Mutating a minibinder against adenosylcobinamide kinase

The target is adenosylcobinamide kinase: MTVFITGGCKNGKSTFALQCALSLSERRPRYYVATMEPPCDADELERIRIHRAARAGKGFVTLEQGRNLPVCLEQADHSGVFLLDSVTALLANEMFPTNAQPDETATERIAADLGTFLGAVEHAVVVSDYLYGDGIAYDPVTERYRRGLAYLDRFLAERCDCVVEICLGRPVAHKGRLPALEGKT

The starting minibinder is: SGKRFAEALREFVEKEAEKIVKKFELSEEKQKKLKEFIENFIKNWGEFLKKKAKEEGGDDDESLIETLEEYAPLIKWVFTWQAINFLEKLQ

A model of the two together, with the target as the first chain:
Amino acid sequence: MTVFITGGCKNGKSTFALQCALSLSERRPRYYVATMEPPCDADELERIRIHRAARAGKGFVTLEQGRNLPVCLEQADHSGVFLLDSVTALLANEMFPTNAQPDETATERIAADLGTFLGAVEHAVVVSDYLYGDGIAYDPVTERYRRGLAYLDRFLAERCDCVVEICLGRPVAHKGRLPALEGKT
Amino acid sequence: SGKRFAEALREFVEKEAEKIVKKFELSEEKQKKLKEFIENFIKNWGEFLKKKAKEEGGDDDESLIETLEEYAPLIKWVFTWQAINFLEKLQ
Repeated sequence: MTVFITGGCKNGKSTFALQCALSLSERRPRYYVATMEPPCDADELERIRIHRAARAGKGFVTLEQGRNLPVCLEQADHSGVFLLDSVTALLANEMFPTNAQPDETATERIAADLGTFLGAVEHAVVVSDYLYGDGIAYDPVTERYRRGLAYLDRFLAERCDCVVEICLGRPVAHKGRLPALEGKT
Repeated sequence: SGKRFAEALREFVEKEAEKIVKKFELSEEKQKKLKEFIENFIKNWGEFLKKKAKEEGGDDDESLIETLEEYAPLIKWVFTWQAINFLEKLQ
């Protein structure tokens, strides 16, 4: 089963995604694909540290994969559950490499990589969020990156079994049913 | 000749780096490593901005600085994210 989760920053997406991955995995191997989330502010960095510790305590094996997503599958059991958090970070990594100029062809490459990843694994929870800074809401250059992310969101919404948006901290199913977490505290 | 652009880009990035140094109280060792990261960041984004300005027909300092100002919100966001990721990997 594949689940795509979207929504804004600091709205409970990561917590909901973890709960989905735990529910799907039961006794299966659990993988966290670490792509490094874009920071919203300095408090977000502390939350990232807390979430990493919590996932390790829940038996997740971390796959460090900031780029070339399918490579993470070479050392993993494809019958396990994969938590990919996030596509936003993956696009930023591929589009804005640290050792080269920005790569405006990254969107198409990541779409192909996501197709390969989703086709190879039995269970995945995939997270995307909106990019925002502390700056101006209207920025033509940022629109190119946002269009790339919007394309990937549509690609995932079409291919995943379930699509959930986190609105004001609450899950809203747009495709399929909410995962079997509704009774859990 | 691009000299004023290069200085403007460096000043912008170094100003953002100082915010990170203060916020996370970076050690002198991490500050030195961050400076190395900054040099590579300025190089790659400098070439990208020159390419973008040229696409709009400009290659003088005025056109390059205008392009920097257009990209500034994105550069700030990408720099902040990449710098924090880089520093965290040093742990």

All structures and outcomes here are computed rather than measured, and come from assessing the binding interface of predicted complexes.

Step 1. Our model estimates that N44S with K51T diminishes binding. Both mutations shorten polar side chains on the binder's second helix, and one removes a positive charge. Neither the starting design nor the variant can be placed reliably on the target, so contacts cannot explain the difference. The starting design remains the parent sequence, meaning the best design so far.

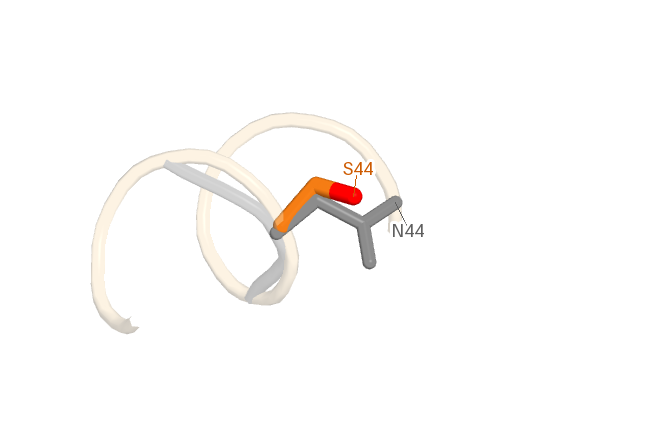
The N44S site is shown with the old side chain in gray and the new one in orange, and no target residue (blue in these close-ups) is near enough to draw. Only one of the repeated predictions is pictured each time, with dashes for its possible hydrogen bonds; the discussion ignores those that don't recur across predictions.

Step 2. Given F37L and N44R, the variant is expected to fall short of the parent sequence in binding. The second helix trades an aromatic ring for a smaller hydrophobe and an amide for a long cation. The binding mode is still uncertain, which leaves the cause open, and both mutations are dropped.

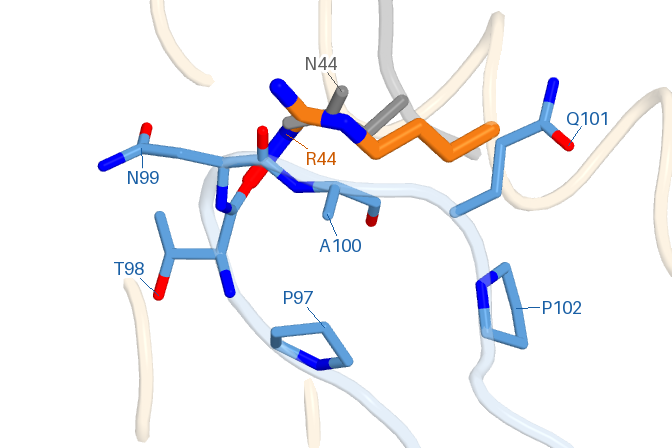
N44R is shown beside the target loop from Pro97 to Pro102.

Step 3. In our computational screen, N44M with W77K is predicted to weaken binding. The second helix gains a hydrophobic side chain, while the third exchanges a large ring for a charge. Again there is no dependable complex to interpret, and the parent sequence stands.

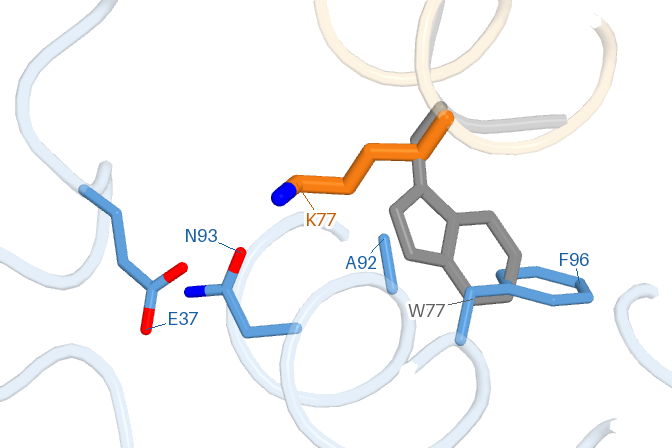
W77K appears with target Glu37, Ala92, Asn93 and Phe96.

Step 4. W81R with E88W is worth a look, because it improves predicted binding. A defined interface now appears, involving both of these third-helix positions. Binder Arg81 forms a salt bridge with target Glu37, rests against Pro38 and Ala92, and hydrogen bonds to Asn93 and the backbone of Ala89. Binder Trp88 lies against the target's helical Leu45 and Ile48. A cation facing an acidic, polar site and a ring covering a hydrophobic patch both make chemical sense, though their shares cannot be separated. This variant becomes the parent sequence.

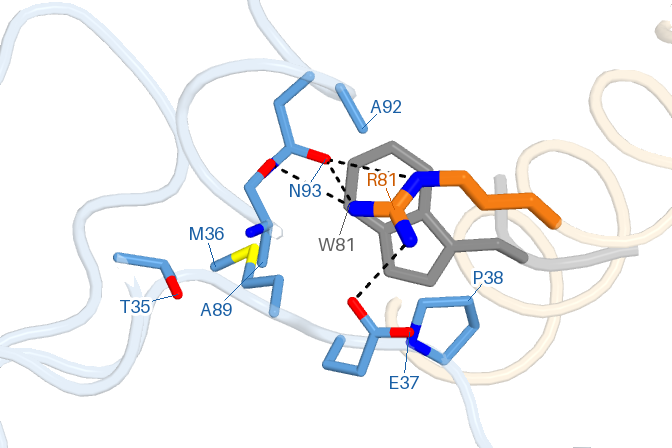
W81R is shown among target residues including Glu37, Pro38, Ala89, Ala92 and Asn93.

Step 5. Against the target, the F48W and I84R variant is predicted to perform better than the parent sequence. On the second helix, Trp48 keeps phenylalanine's packing against target Gln101 and Pro102 and adds a hydrogen bond to Glu104, which its ring NH makes possible. On the third, Ile84 lay against target Pro38 and Pro39, whereas Arg84 contacts Cys40 and pairs with Asp41. Binder Asn44 also picks up target Gln101.

There are apparent costs: binder Arg81 loses target Pro38 and Asn93, binder Phe24 leaves target Asp41, and binder Lys52 approaches the like-charged target Arg144. The new polar contacts may outweigh these, and both mutations are carried forward.

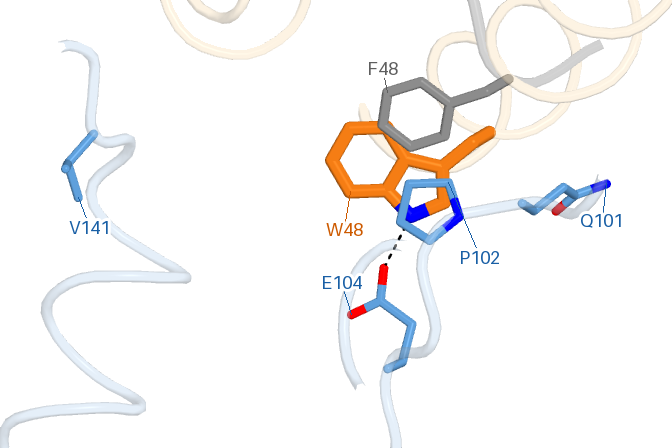
F48W is shown with target Gln101, Pro102, Glu104 and Val141.

Step 6. Our model estimates that K52R with R84Y reduces binding. Arg52, on the second helix, behaves like the lysine, pairing with target Glu104 while staying close to Arg144. Tyr84 keeps target Cys40 but gives up the salt bridge to Asp41, and binder Arg81 loses its bridge to target Glu37. Those losses need not be the cause, since the bulkier shape of either new side chain could also matter. Neither mutation is kept.

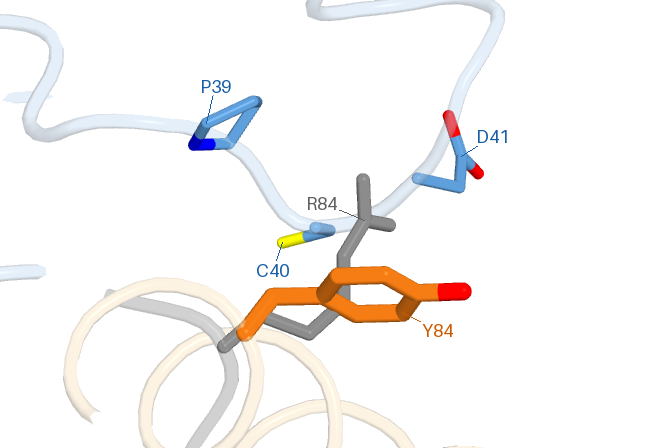
R84Y appears beside target Pro39, Cys40 and Asp41.

Step 7. Given F37Y, Y71M and R84Y, the variant is expected to fall far short of the parent sequence in binding. Yet packing increases. Tyr37 settles against target Thr98, which phenylalanine only grazed, and Met71 on the third helix reaches target Asp139 and Val141, where tyrosine had no lasting partner. Tyr84 lies on target Pro39 and Cys40, while the bridges to Asp41 and Glu37 vanish again. Tyrosine at 84 is a suspect shared with step 6, but the contacts do not explain the size of the drop. All three are discarded.

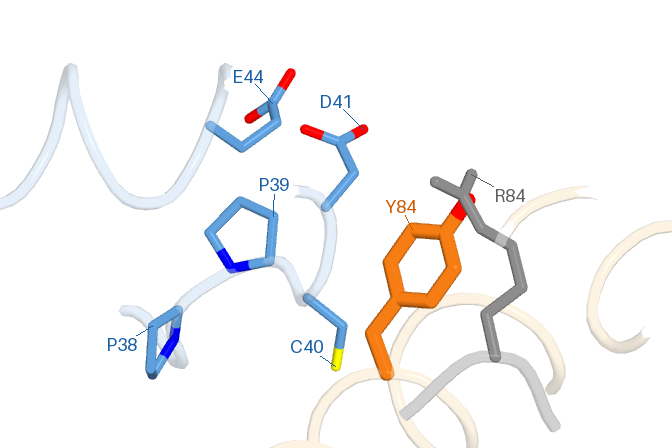
R84Y is shown with target Pro38, Pro39, Cys40, Asp41 and Glu44.

Step 8. In our computational screen, Y71M with R84N is predicted to leave binding about unchanged. Binder Met71 and Trp48 both gain target Val141, Asn84 retains target Cys40, and binder Lys51 loses its hydrogen bond to target Gln101. The same two salt bridges disappear as in steps 6 and 7, so their loss alone seems a poor explanation for those results. A small amide may suit position 84 better than a ring, or the added packing may compensate. The parent sequence stays.

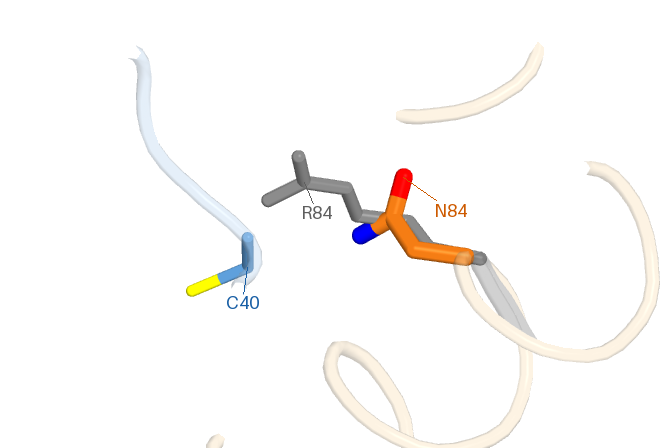
R84N is shown next to target Cys40.

Step 9. R81M with Q82K is worth a look, because it impairs predicted binding. Met81 finds no stable partner where arginine paired with target Glu37. Neighbouring Lys82 takes over that salt bridge, keeps glutamine's hydrogen bond to the backbone of target Phe96, and touches Thr98. A positive charge one position along apparently does not substitute for Arg81, and the pair is dropped.

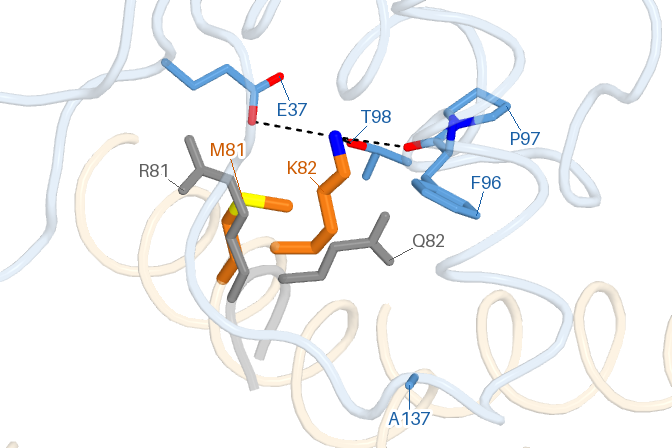
R81M and Q82K appear with target Glu37, Phe96, Pro97, Thr98 and Ala137.

Step 10. Against the target, the E47N, L74V and R81H variant is predicted to perform far worse than the parent sequence. In the parent, Glu47 on the second helix hydrogen bonds to target Gln101, Leu74 on the third leans on target Phe96, and Arg81 pairs with target Glu37. Each replacement is shorter and may fail to reach its partner, but the variant's placement is too uncertain to check. It is set aside.

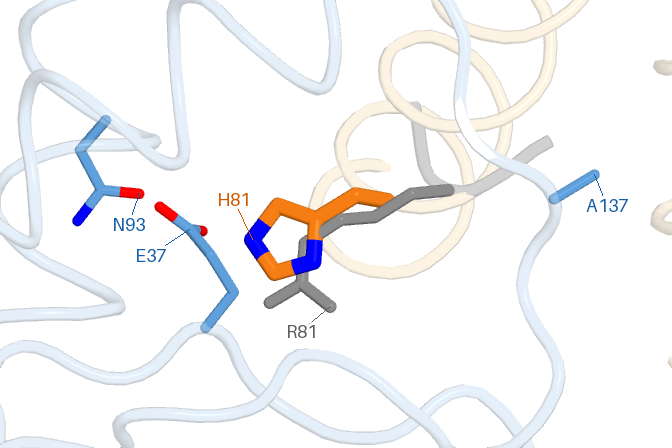
R81H is shown with target Glu37, Asn93 and Ala137.

Step 11. Our model estimates that Y71N with L74F greatly diminishes binding. No reliable complex remains. Binder Tyr71 had no persistent target contact, so suspicion falls on position 74, where a rigid ring may not fit against target Phe96 as leucine does. Asparagine is also a poor helix former and could unsettle the binder itself. Neither mutation is retained.

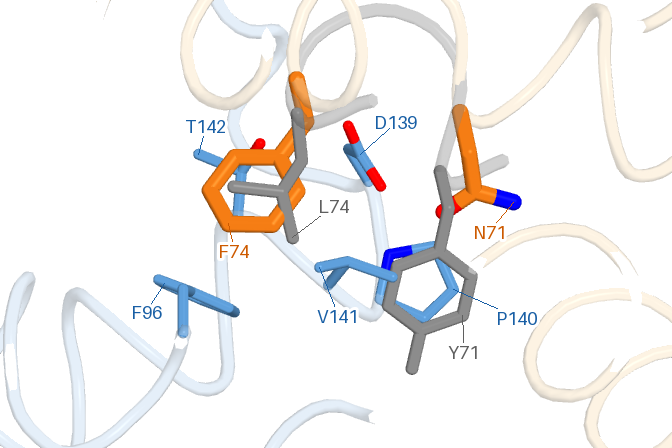
Y71N and L74F are shown with target Phe96 and Asp139 through Thr142.

Step 12. Given N40R and R81V, the variant is expected to bind far less well than the parent sequence. Asn40, on the second helix, only brushed target Asn99, while Arg81 supplied a salt bridge to target Glu37 that valine cannot make. That makes position 81 a plausible cause, although without a well-defined complex an effect of Arg40 cannot be excluded. The parent sequence is unchanged.

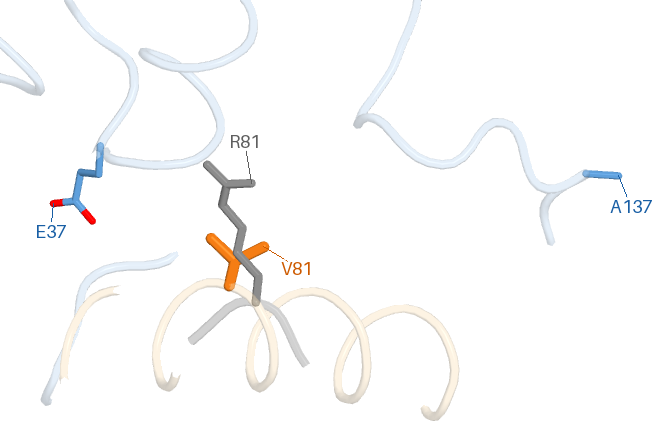
R81V appears with target Glu37 and Ala137.

Step 13. In our computational screen, W45I with L74Q is predicted to weaken binding sharply. In the parent, Trp45 on the second helix touches target Phe96 and Pro102, and binder Leu74 meets the same Phe96. Shrinking one and making the other polar probably spoils the hydrophobic cradle for that ring. The model no longer settles on a binding mode, and the variant is discarded.

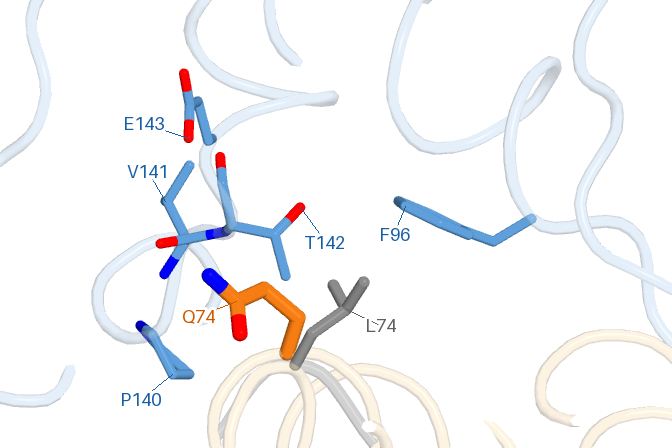
L74Q is shown with target Phe96 and Pro140 through Glu143.

Step 14. The combination of V78I, R81S and Q82L is worth a look, because it severely impairs predicted binding. All three third-helix positions were engaged: Val78 with target Phe96, Arg81 with target Glu37, and Gln82 with the Phe96 backbone. Serine carries no charge and leucine's side chain cannot hydrogen bond, so two polar links are presumably lost. The variant cannot be placed with confidence and is not carried forward.

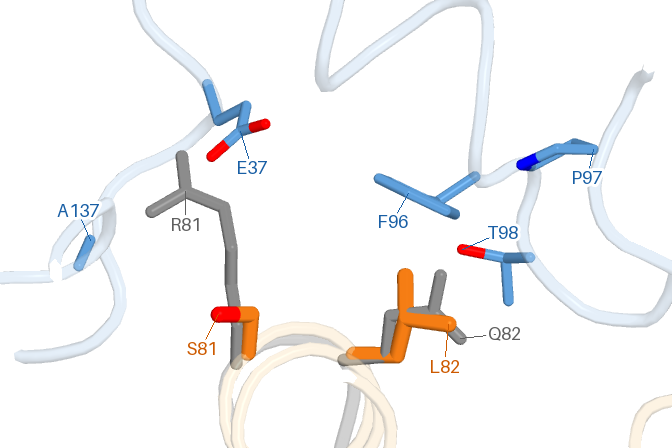
R81S and Q82L appear with target Glu37, Phe96, Pro97, Thr98 and Ala137.

Step 15. Against the target, the P73Y, Q82R and W88K variant is predicted to perform much worse than the parent sequence. On the third helix, Pro73 made no regular target contact and Gln82 bonded to the backbone of target Phe96, while Trp88 covered target Pro39 through Ala42 as well as Leu45. Lysine is unlikely to replace that broad ring surface, but there is no trustworthy complex from which to divide the blame. The parent sequence holds.

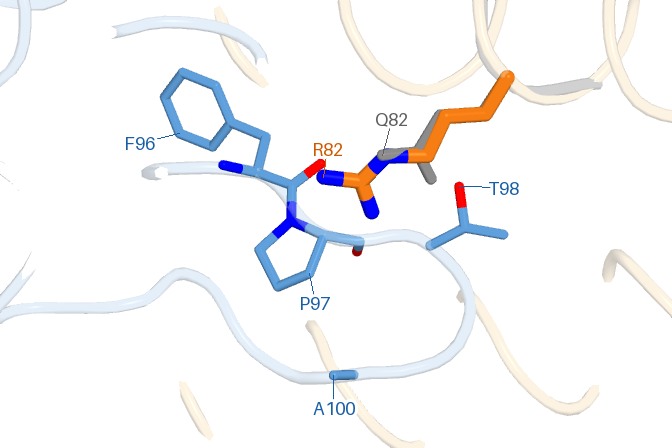
Q82R is shown with target Phe96, Pro97, Thr98 and Ala100.

Step 16. Our model estimates that R81E with R84Q strongly diminishes binding. Glu81 has no consistent target partner and Gln84 only skims target Pro39 and Cys40, so the bridges to Glu37 and Asp41 are gone. Since an amide at 84 is tolerated in step 8, placing a negative charge near target Glu37 looks the likelier problem. Both mutations are dropped.

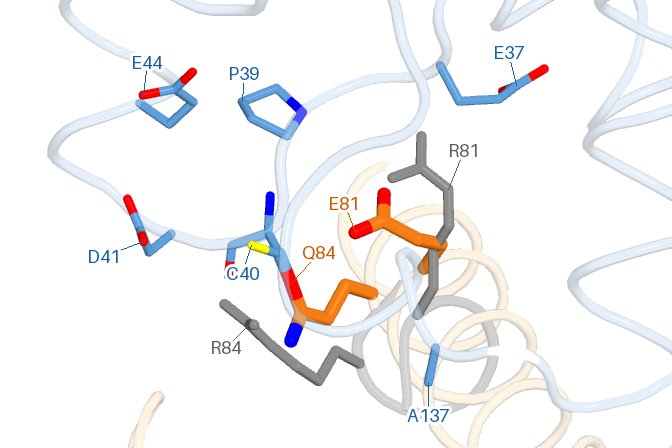
R81E and R84Q are shown with target residues including Glu37, Pro39, Cys40 and Asp41.

Step 17. Given G2F, Q82N and N85M, the variant is expected to far surpass the parent sequence in binding. Where Gln82 bonded only to the backbone of target Phe96, the shorter Asn82 bonds to the backbones of both Phe96 and Pro97 and touches Thr98. A helical turn away, Met85 keeps asparagine's contact with target Pro38 and adds Met36 and Thr98, as suits a flexible hydrophobe. Binder Arg81 regains target Pro38 and Asn93, and binder Phe37 closes on target Thr98, although binder Trp48 loses its bond to target Glu104.

Phe2 sits in a binder loop with no lasting target contact, so a closer fit at 82 and 85 is the probable explanation, though no variant isolates these mutations. All three are kept.

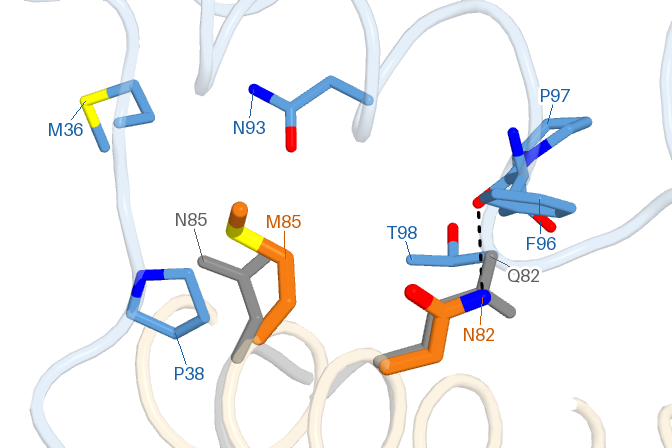
Q82N and N85M appear with target Met36, Pro38, Asn93 and Phe96 through Thr98.

The best design overall comes from step 17 and is predicted to bind far better than the start, with a confidently modelled interface. It carries G2F, F48W, W81R, Q82N, I84R, N85M and E88W: SFKRFAEALREFVEKEAEKIVKKFELSEEKQKKLKEFIENFIKNWGEWLKKKAKEEGGDDDESLIETLEEYAPLIKWVFTRNARMFLWKLQ

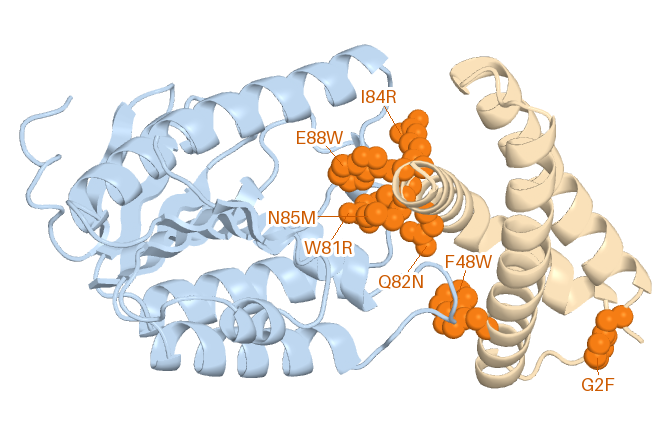
The whole final complex is shown with the target in pale blue, the binder in pale orange and the side chains that differ from the start as orange spheres.

The predictions favor a binder that surrounds target Phe96 with hydrophobic side chains, here Trp45, Leu74, Trp77 and Val78. Along the third helix, they favor arginine at 81 facing target Glu37 and Asn93, a short amide at 82 for the backbone of target Phe96 and Pro97, and a flexible hydrophobe at 85 against target Met36, Pro38 and Thr98. They also favor a large aromatic at 88, spanning target Met36 through Pro39 plus Leu45 and Ile48, and tryptophan at 48 against target Gln101 and Pro102. Position 84 seems more forgiving, as Arg84 ends up touching target Pro38 and Cys40 without its salt bridge.

The predictions disfavor every tested variant that replaces binder Arg81 or Leu74, puts tyrosine at 84, or removes Trp45 or Trp88. These mutations always come with others, so each warning is an inference, and extra packing elsewhere should not be counted on to offset them.